# Changing an antibody Fv against a winged helix-turn-helix regulator

The target is a winged helix-turn-helix transcriptional regulator from Phenylobacterium conjunctum.

Target sequence: MVITMDEQEISLSSTAAFLCASLAEGSRVLGVDPVSTLIILSAMQETDARPRSASALSRQLGLARETARRRVQDLRKAGFLAPPSSDEDGLELIERAEIAALSVMLADLAIQHARTFDGGRPVVDGPAQDTSF

Starting heavy (HC) and light (LC) variable domains, each numbered sequentially: VH: DVQLQESGPSLVKPSQTLSLTCSVTGDSVTNDWWSWIRKFPGNRLEYMGYVTKKGKTVYNPSLKSRISITRDTSKNQYYLDLNSVTTEDTATYYCANLLRFYWGQGTLVTVSA VL: DIVLTQSPATLSVTPGNSVSLSCRASQSVKAIFHWYQQKSHESPRLLIKYADTLASGIPSRFSGSGSGTDFTLSINSVETEDFGMYFCQQFKSDPLTFGGGTKLEIK

All structures and binding outcomes here are computed predictions, not measurements.

## Mutant 1

What happens when the starting design's LC changes from I to L at position 32?

The change is predicted to be advantageous. Both side chains rest against target V29 and E98, and LC F91 now also reaches target A101. Leucine keeps the hydrophobic character but branches farther from the backbone, which may fit this spot better. This mutant becomes the parent sequence.

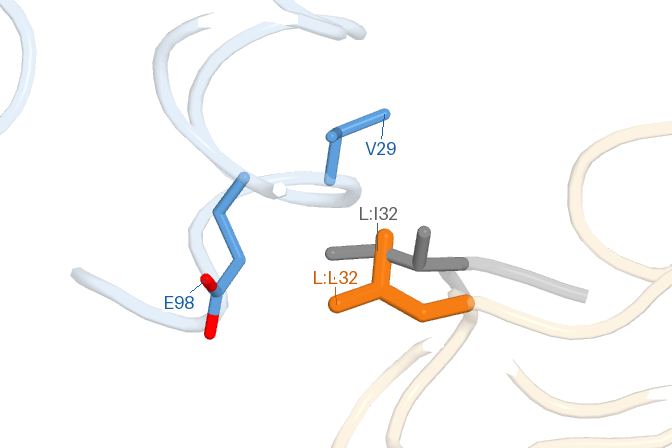
LC I to L at position 32 beside target V29 and E98, with the old side chain gray, the new one orange and target residues blue. Throughout, dashed lines are the polar contacts of just the one model drawn; the text follows the consensus of the predictions, so the two can differ.

## Mutant 2

How does K to H at HC position 53 compare with the parent sequence?

It is expected to hurt. The lysine only grazes target E95, whereas histidine lies against it and forms a hydrogen bond. However, LC Y50 loses touch with target A101 and M105, so the local gain may come at a cost elsewhere. The lysine stays.

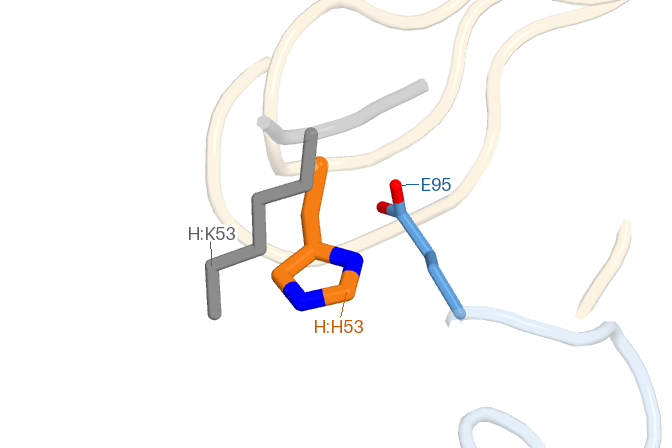
HC K to H at position 53, with target E95.

## Mutant 3

What is the effect of F to L at LC position 91?

This change is predicted to be tolerated. The phenylalanine ring sits against target A97 and A101, while the smaller leucine only brushes these and E98. HC R100 gains a salt bridge to target D108, and LC K30 a hydrogen bond to the target L30 backbone, perhaps offsetting the looser fit. The parent sequence is kept.

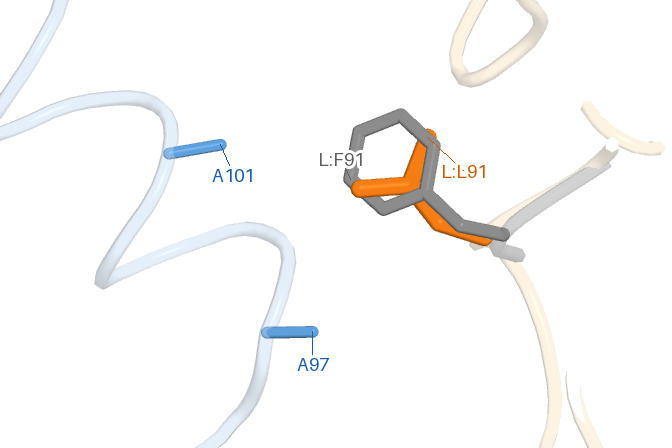
LC F to L at position 91, with target A97 and A101.

## Mutant 4

Does S to D at LC position 93, in CDR-L3, make a difference?

The predicted effect is neutral. Neither residue makes lasting contact with the target, so the added negative charge has no evident partner. The change is not kept.

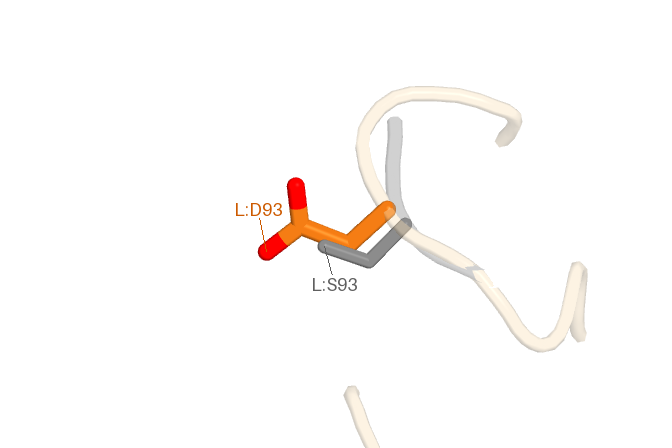
LC S to D at position 93, with no target residue near enough to show.

## Mutant 5

How does the design respond to K to I at HC position 54?

The change is predicted to be severely damaging. In the parent sequence, this CDR-H2 lysine lies against target E95 and hydrogen bonds to it through its own backbone. The mutant cannot be placed reliably on the target, so its contacts are unknown. A branched, nonpolar side chain plausibly suits this acidic neighbor less than a flexible, positive one. The lysine is retained.

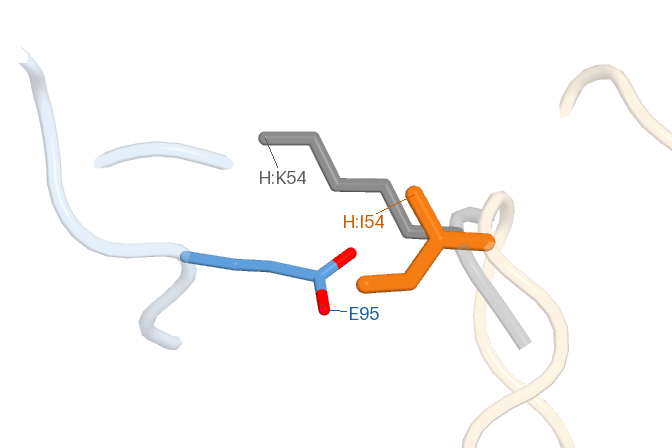
HC K to I at position 54, with target E95.

## Mutant 6

What follows from D to N at LC position 52?

This is expected to help. The aspartate in CDR-L2 forms a salt bridge with target R28, and asparagine replaces it with a hydrogen bond to the same residue. The contacts alone do not explain the gain, though a neutral amide may be easier to shield from water while still engaging the arginine. This mutant is the new parent sequence.

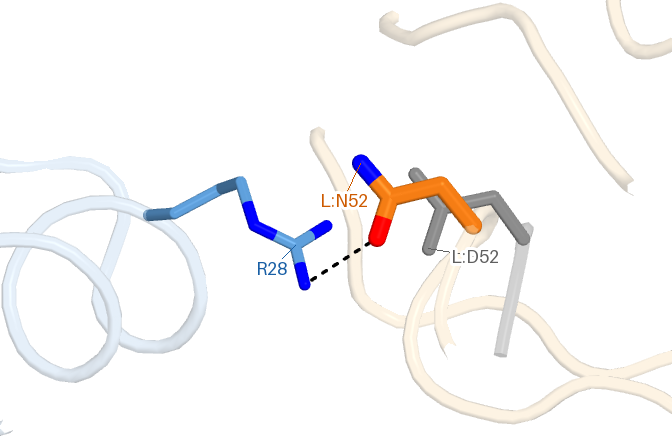
LC D to N at position 52, with target R28.

## Mutant 7

How does K to H at LC position 30 fare?

It is predicted to be tolerated. The lysine touches target G31 and hydrogen bonds to its backbone. Histidine gives up that bond but lies against both target L30 and G31, while LC T53 loses a hydrogen bond to target R28. Broader contact may balance the lost bonds. The parent sequence stands.

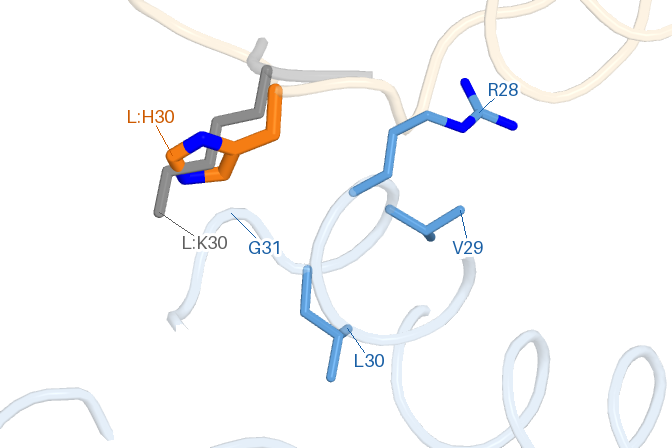
LC K to H at position 30, with target R28, V29, L30 and G31.

## Mutant 8

With LC N52 now present, what does S to D at LC position 93 do?

The predicted effect is again neutral. Serine and aspartate both lack a persistent partner on the target, and the serine stays.

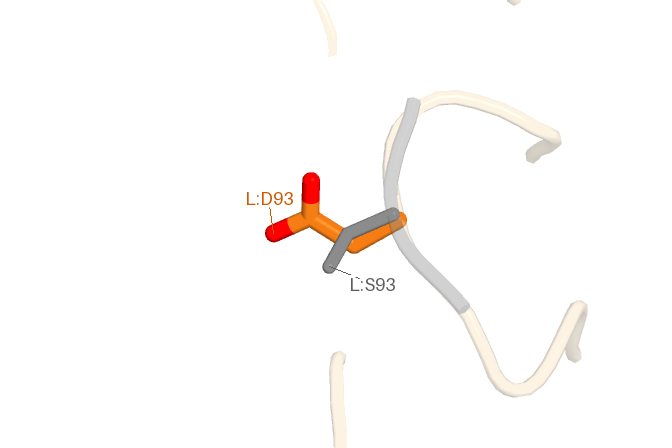
LC S to D at position 93, with no target residue close enough to draw.

## Mutant 9

What results from combining T to S at HC position 52, K to H at LC position 30 and F to L at LC position 91?

Together they are predicted to be advantageous. HC S52 preserves the threonine's hydrogen bond and close contact with target E95. LC H30 again trades a bond to the target G31 backbone for contact spanning L30 and G31, and LC L91 keeps target A97 but not A101.

Elsewhere, HC K56 gains a hydrogen bond to the target E95 backbone, LC A31 meets target V29, and LC K49 forms a salt bridge with target D108. LC Y50 loses target M105, and LC T53 its bond to target R28. Each LC change was neutral alone, but the HC change is never tested separately, so none can take the credit. All three enter the parent sequence.

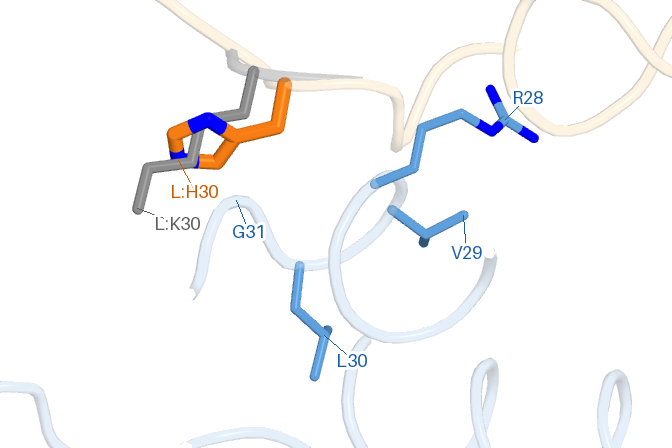
LC K to H at position 30, with target R28, V29, L30 and G31.

## Mutant 10

What about N to S at HC position 31, K to N at HC position 56 and S to D at LC position 93, made together?

The set is predicted to be tolerated. HC position 31 and LC position 93 have no stable target contact before or after. HC N56 hydrogen bonds to target E95, where the lysine bonded to that residue's backbone, and LC L91 loses target A97. Keeping a bond to E95 may be why little changes. None is carried forward.

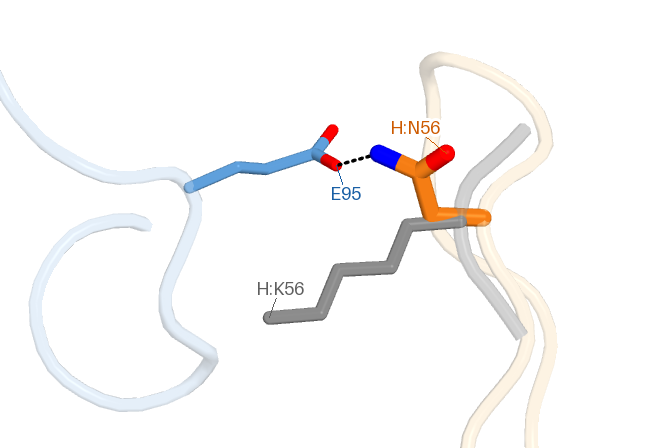
HC K to N at position 56, with target E95.

## Mutant 11

How does a mutant with S to R at HC position 52, H to Y at LC position 30 and Y to L at LC position 50 compare?

The predicted effect is strongly negative. HC R52 still touches target E95 but now bonds to its backbone, and HC K54 and K56 lose their hold on E95. LC Y30 touches target G31 but not L30. LC L50 keeps its backbone bond to target R28, yet exchanges the tyrosine's contacts with V29 and A101 for M105.

New links from HC W33 to target E95 and LC K92 to target E98 do not compensate. Crowding by arginine and loss of the tyrosine ring are plausible causes, but cannot be separated. All three changes are dropped.

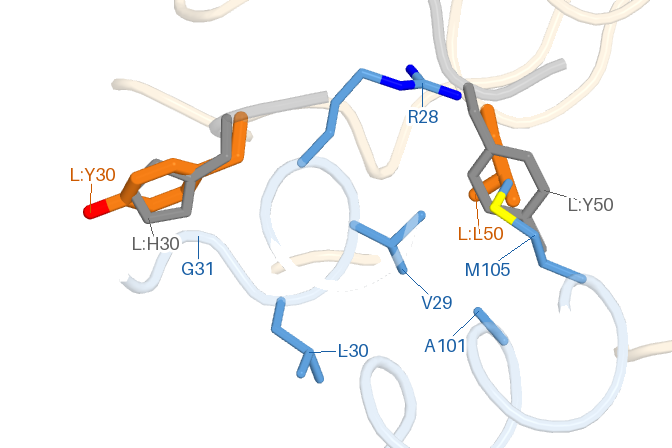
LC Y to L at position 50 and H to Y at position 30, with target R28, V29, L30, G31, A101 and M105.

## Mutant 12

What does S to D at LC position 93 do alone in the current parent sequence?

Once more, it is predicted to be tolerated. Neither residue engages the target consistently. LC Y50 regains contact with target M105 without an evident benefit, and the parent sequence is unchanged.

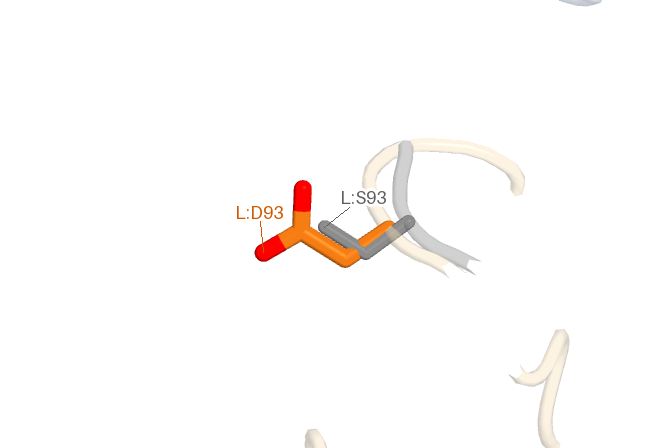
LC S to D at position 93, with no target residue in drawing range.

## Mutant 13

What happens with K to Q at HC position 54?

The change is expected to hurt. Glutamine still lies against target E95 but lacks the lysine's backbone hydrogen bond. HC S52 loses its close fit to E95 and HC K56 its bond there, although LC K92 gains a salt bridge to target E98. Since isoleucine also fares badly, lysine's charge and reach may help settle this loop around E95. The lysine remains.

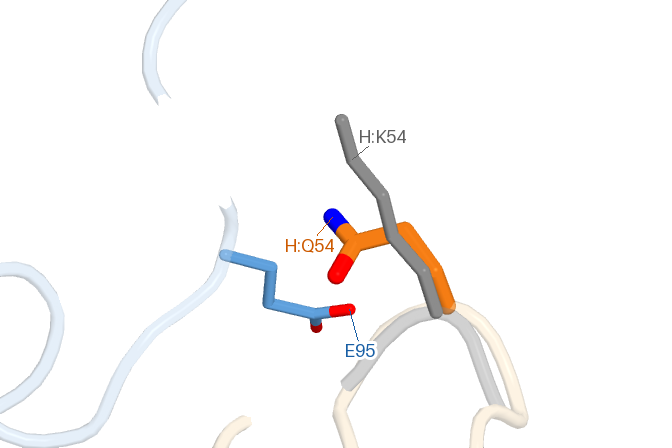
HC K to Q at position 54, with target E95.

## Mutant 14

Taken alone, what does K to N at HC position 56 do?

Its predicted effect is neutral. Asparagine supplies a hydrogen bond to target E95 in place of lysine's bond to the E95 backbone, suggesting that either polar residue can serve. LC Y50 picks up target M105 and LC T53 touches target F133, with no net gain. The change is not adopted.

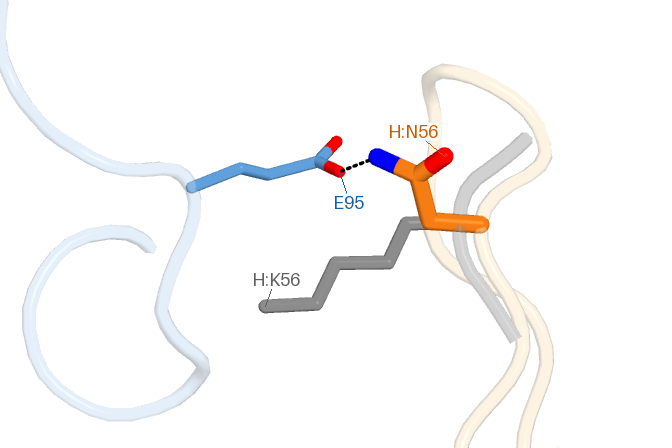
HC K to N at position 56, with target E95.

## Mutant 15

How does W to R at HC position 33 affect the design?

It is predicted to be damaging. The CDR-H1 tryptophan covers target E95, R96, A97 and A100, while arginine offers only a salt bridge to E95. The binder repositions, and HC S52 and K54 lose their hydrogen bonds to E95. Salt bridges also form from HC R100 to target D108 and LC K92 to target E98, but apparently cannot replace the broad ring. The tryptophan stays.

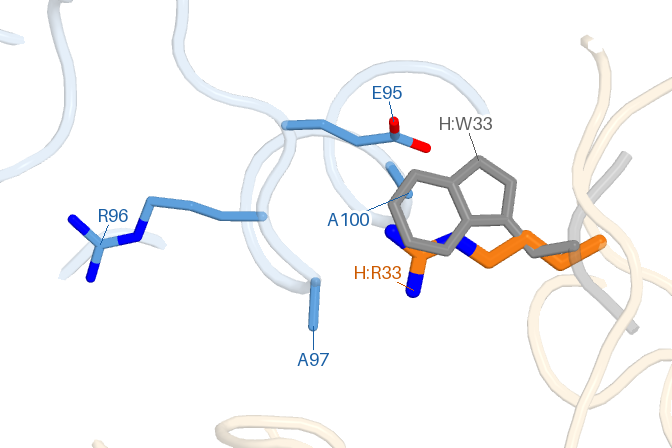
HC W to R at position 33, with target E95, R96, A97 and A100.

## Mutant 16

What is the outcome of P to R at LC position 95?

The predicted effect is positive. Neither residue holds a contact with the target, so the benefit is probably indirect, perhaps through a reshaped CDR-L3 once the rigid proline is gone. LC Y50 gains a hydrogen bond to the target A101 backbone and contact with M105. LC K92 forms a salt bridge with target E98, while LC L91 loses target A97. The change is kept.

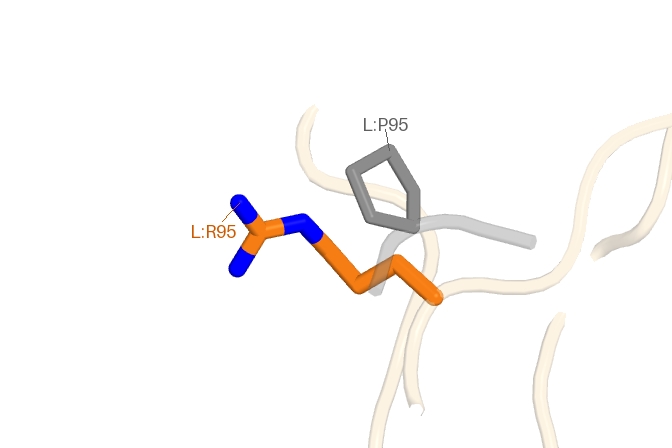
LC P to R at position 95, with no target residue near enough to appear.

## What the predictions favor

Mutant 16 is the best design overall, with a confidently modelled interface and much better predicted binding than the start. It carries HC S52 and LC H30, L32, N52, L91 and R95.

Final sequence: VH: DVQLQESGPSLVKPSQTLSLTCSVTGDSVTNDWWSWIRKFPGNRLEYMGYVSKKGKTVYNPSLKSRISITRDTSKNQYYLDLNSVTTEDTATYYCANLLRFYWGQGTLVTVSA VL: DIVLTQSPATLSVTPGNSVSLSCRASQSVHALFHWYQQKSHESPRLLIKYANTLASGIPSRFSGSGSGTDFTLSINSVETEDFGMYFCQQLKSDRLTFGGGTKLEIK

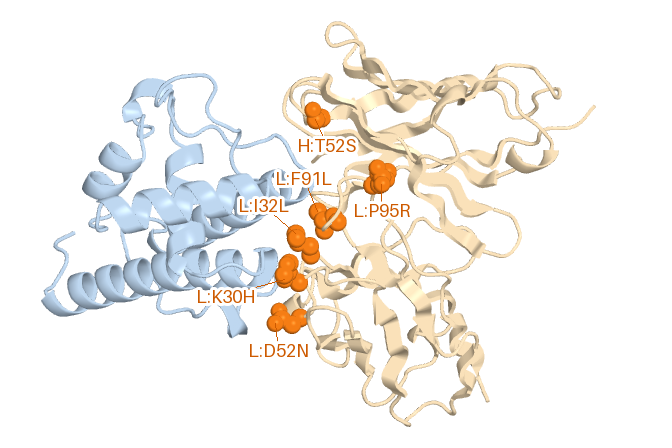
The final complex, with the target pale blue, the binder pale orange and side chains that differ from the start as orange spheres.

Around target E95, the predictions favor a broad aromatic ring at HC 33, a small hydroxyl side chain at HC 52, lysine at HC 53 and 54, and a hydrogen bond donor at HC 56. HC L99 and R100 cover target A100, A101 and V104, though neither is varied here.

Along target R28 to G31, they favor leucine at LC 32 and a neutral amide at LC 52, with lysine or histidine acceptable at LC 30. LC Y50 spans this stretch and target A101 and M105, and its only replacement comes in a damaging combination. In CDR-L3, LC K92 and D94 engage target R96 to E98, LC 91 accepts either hydrophobic residue tried, LC 93 is indifferent to serine or aspartate, and arginine is preferred to proline at LC 95.

The predictions argue against replacing HC W33 or K54, against histidine at HC 53 and, less certainly, against a bulky residue at HC 52. They also warn against trading a broad fit for an extra salt bridge or hydrogen bond, since several damaging mutants gain such bonds while losing their grip around target E95.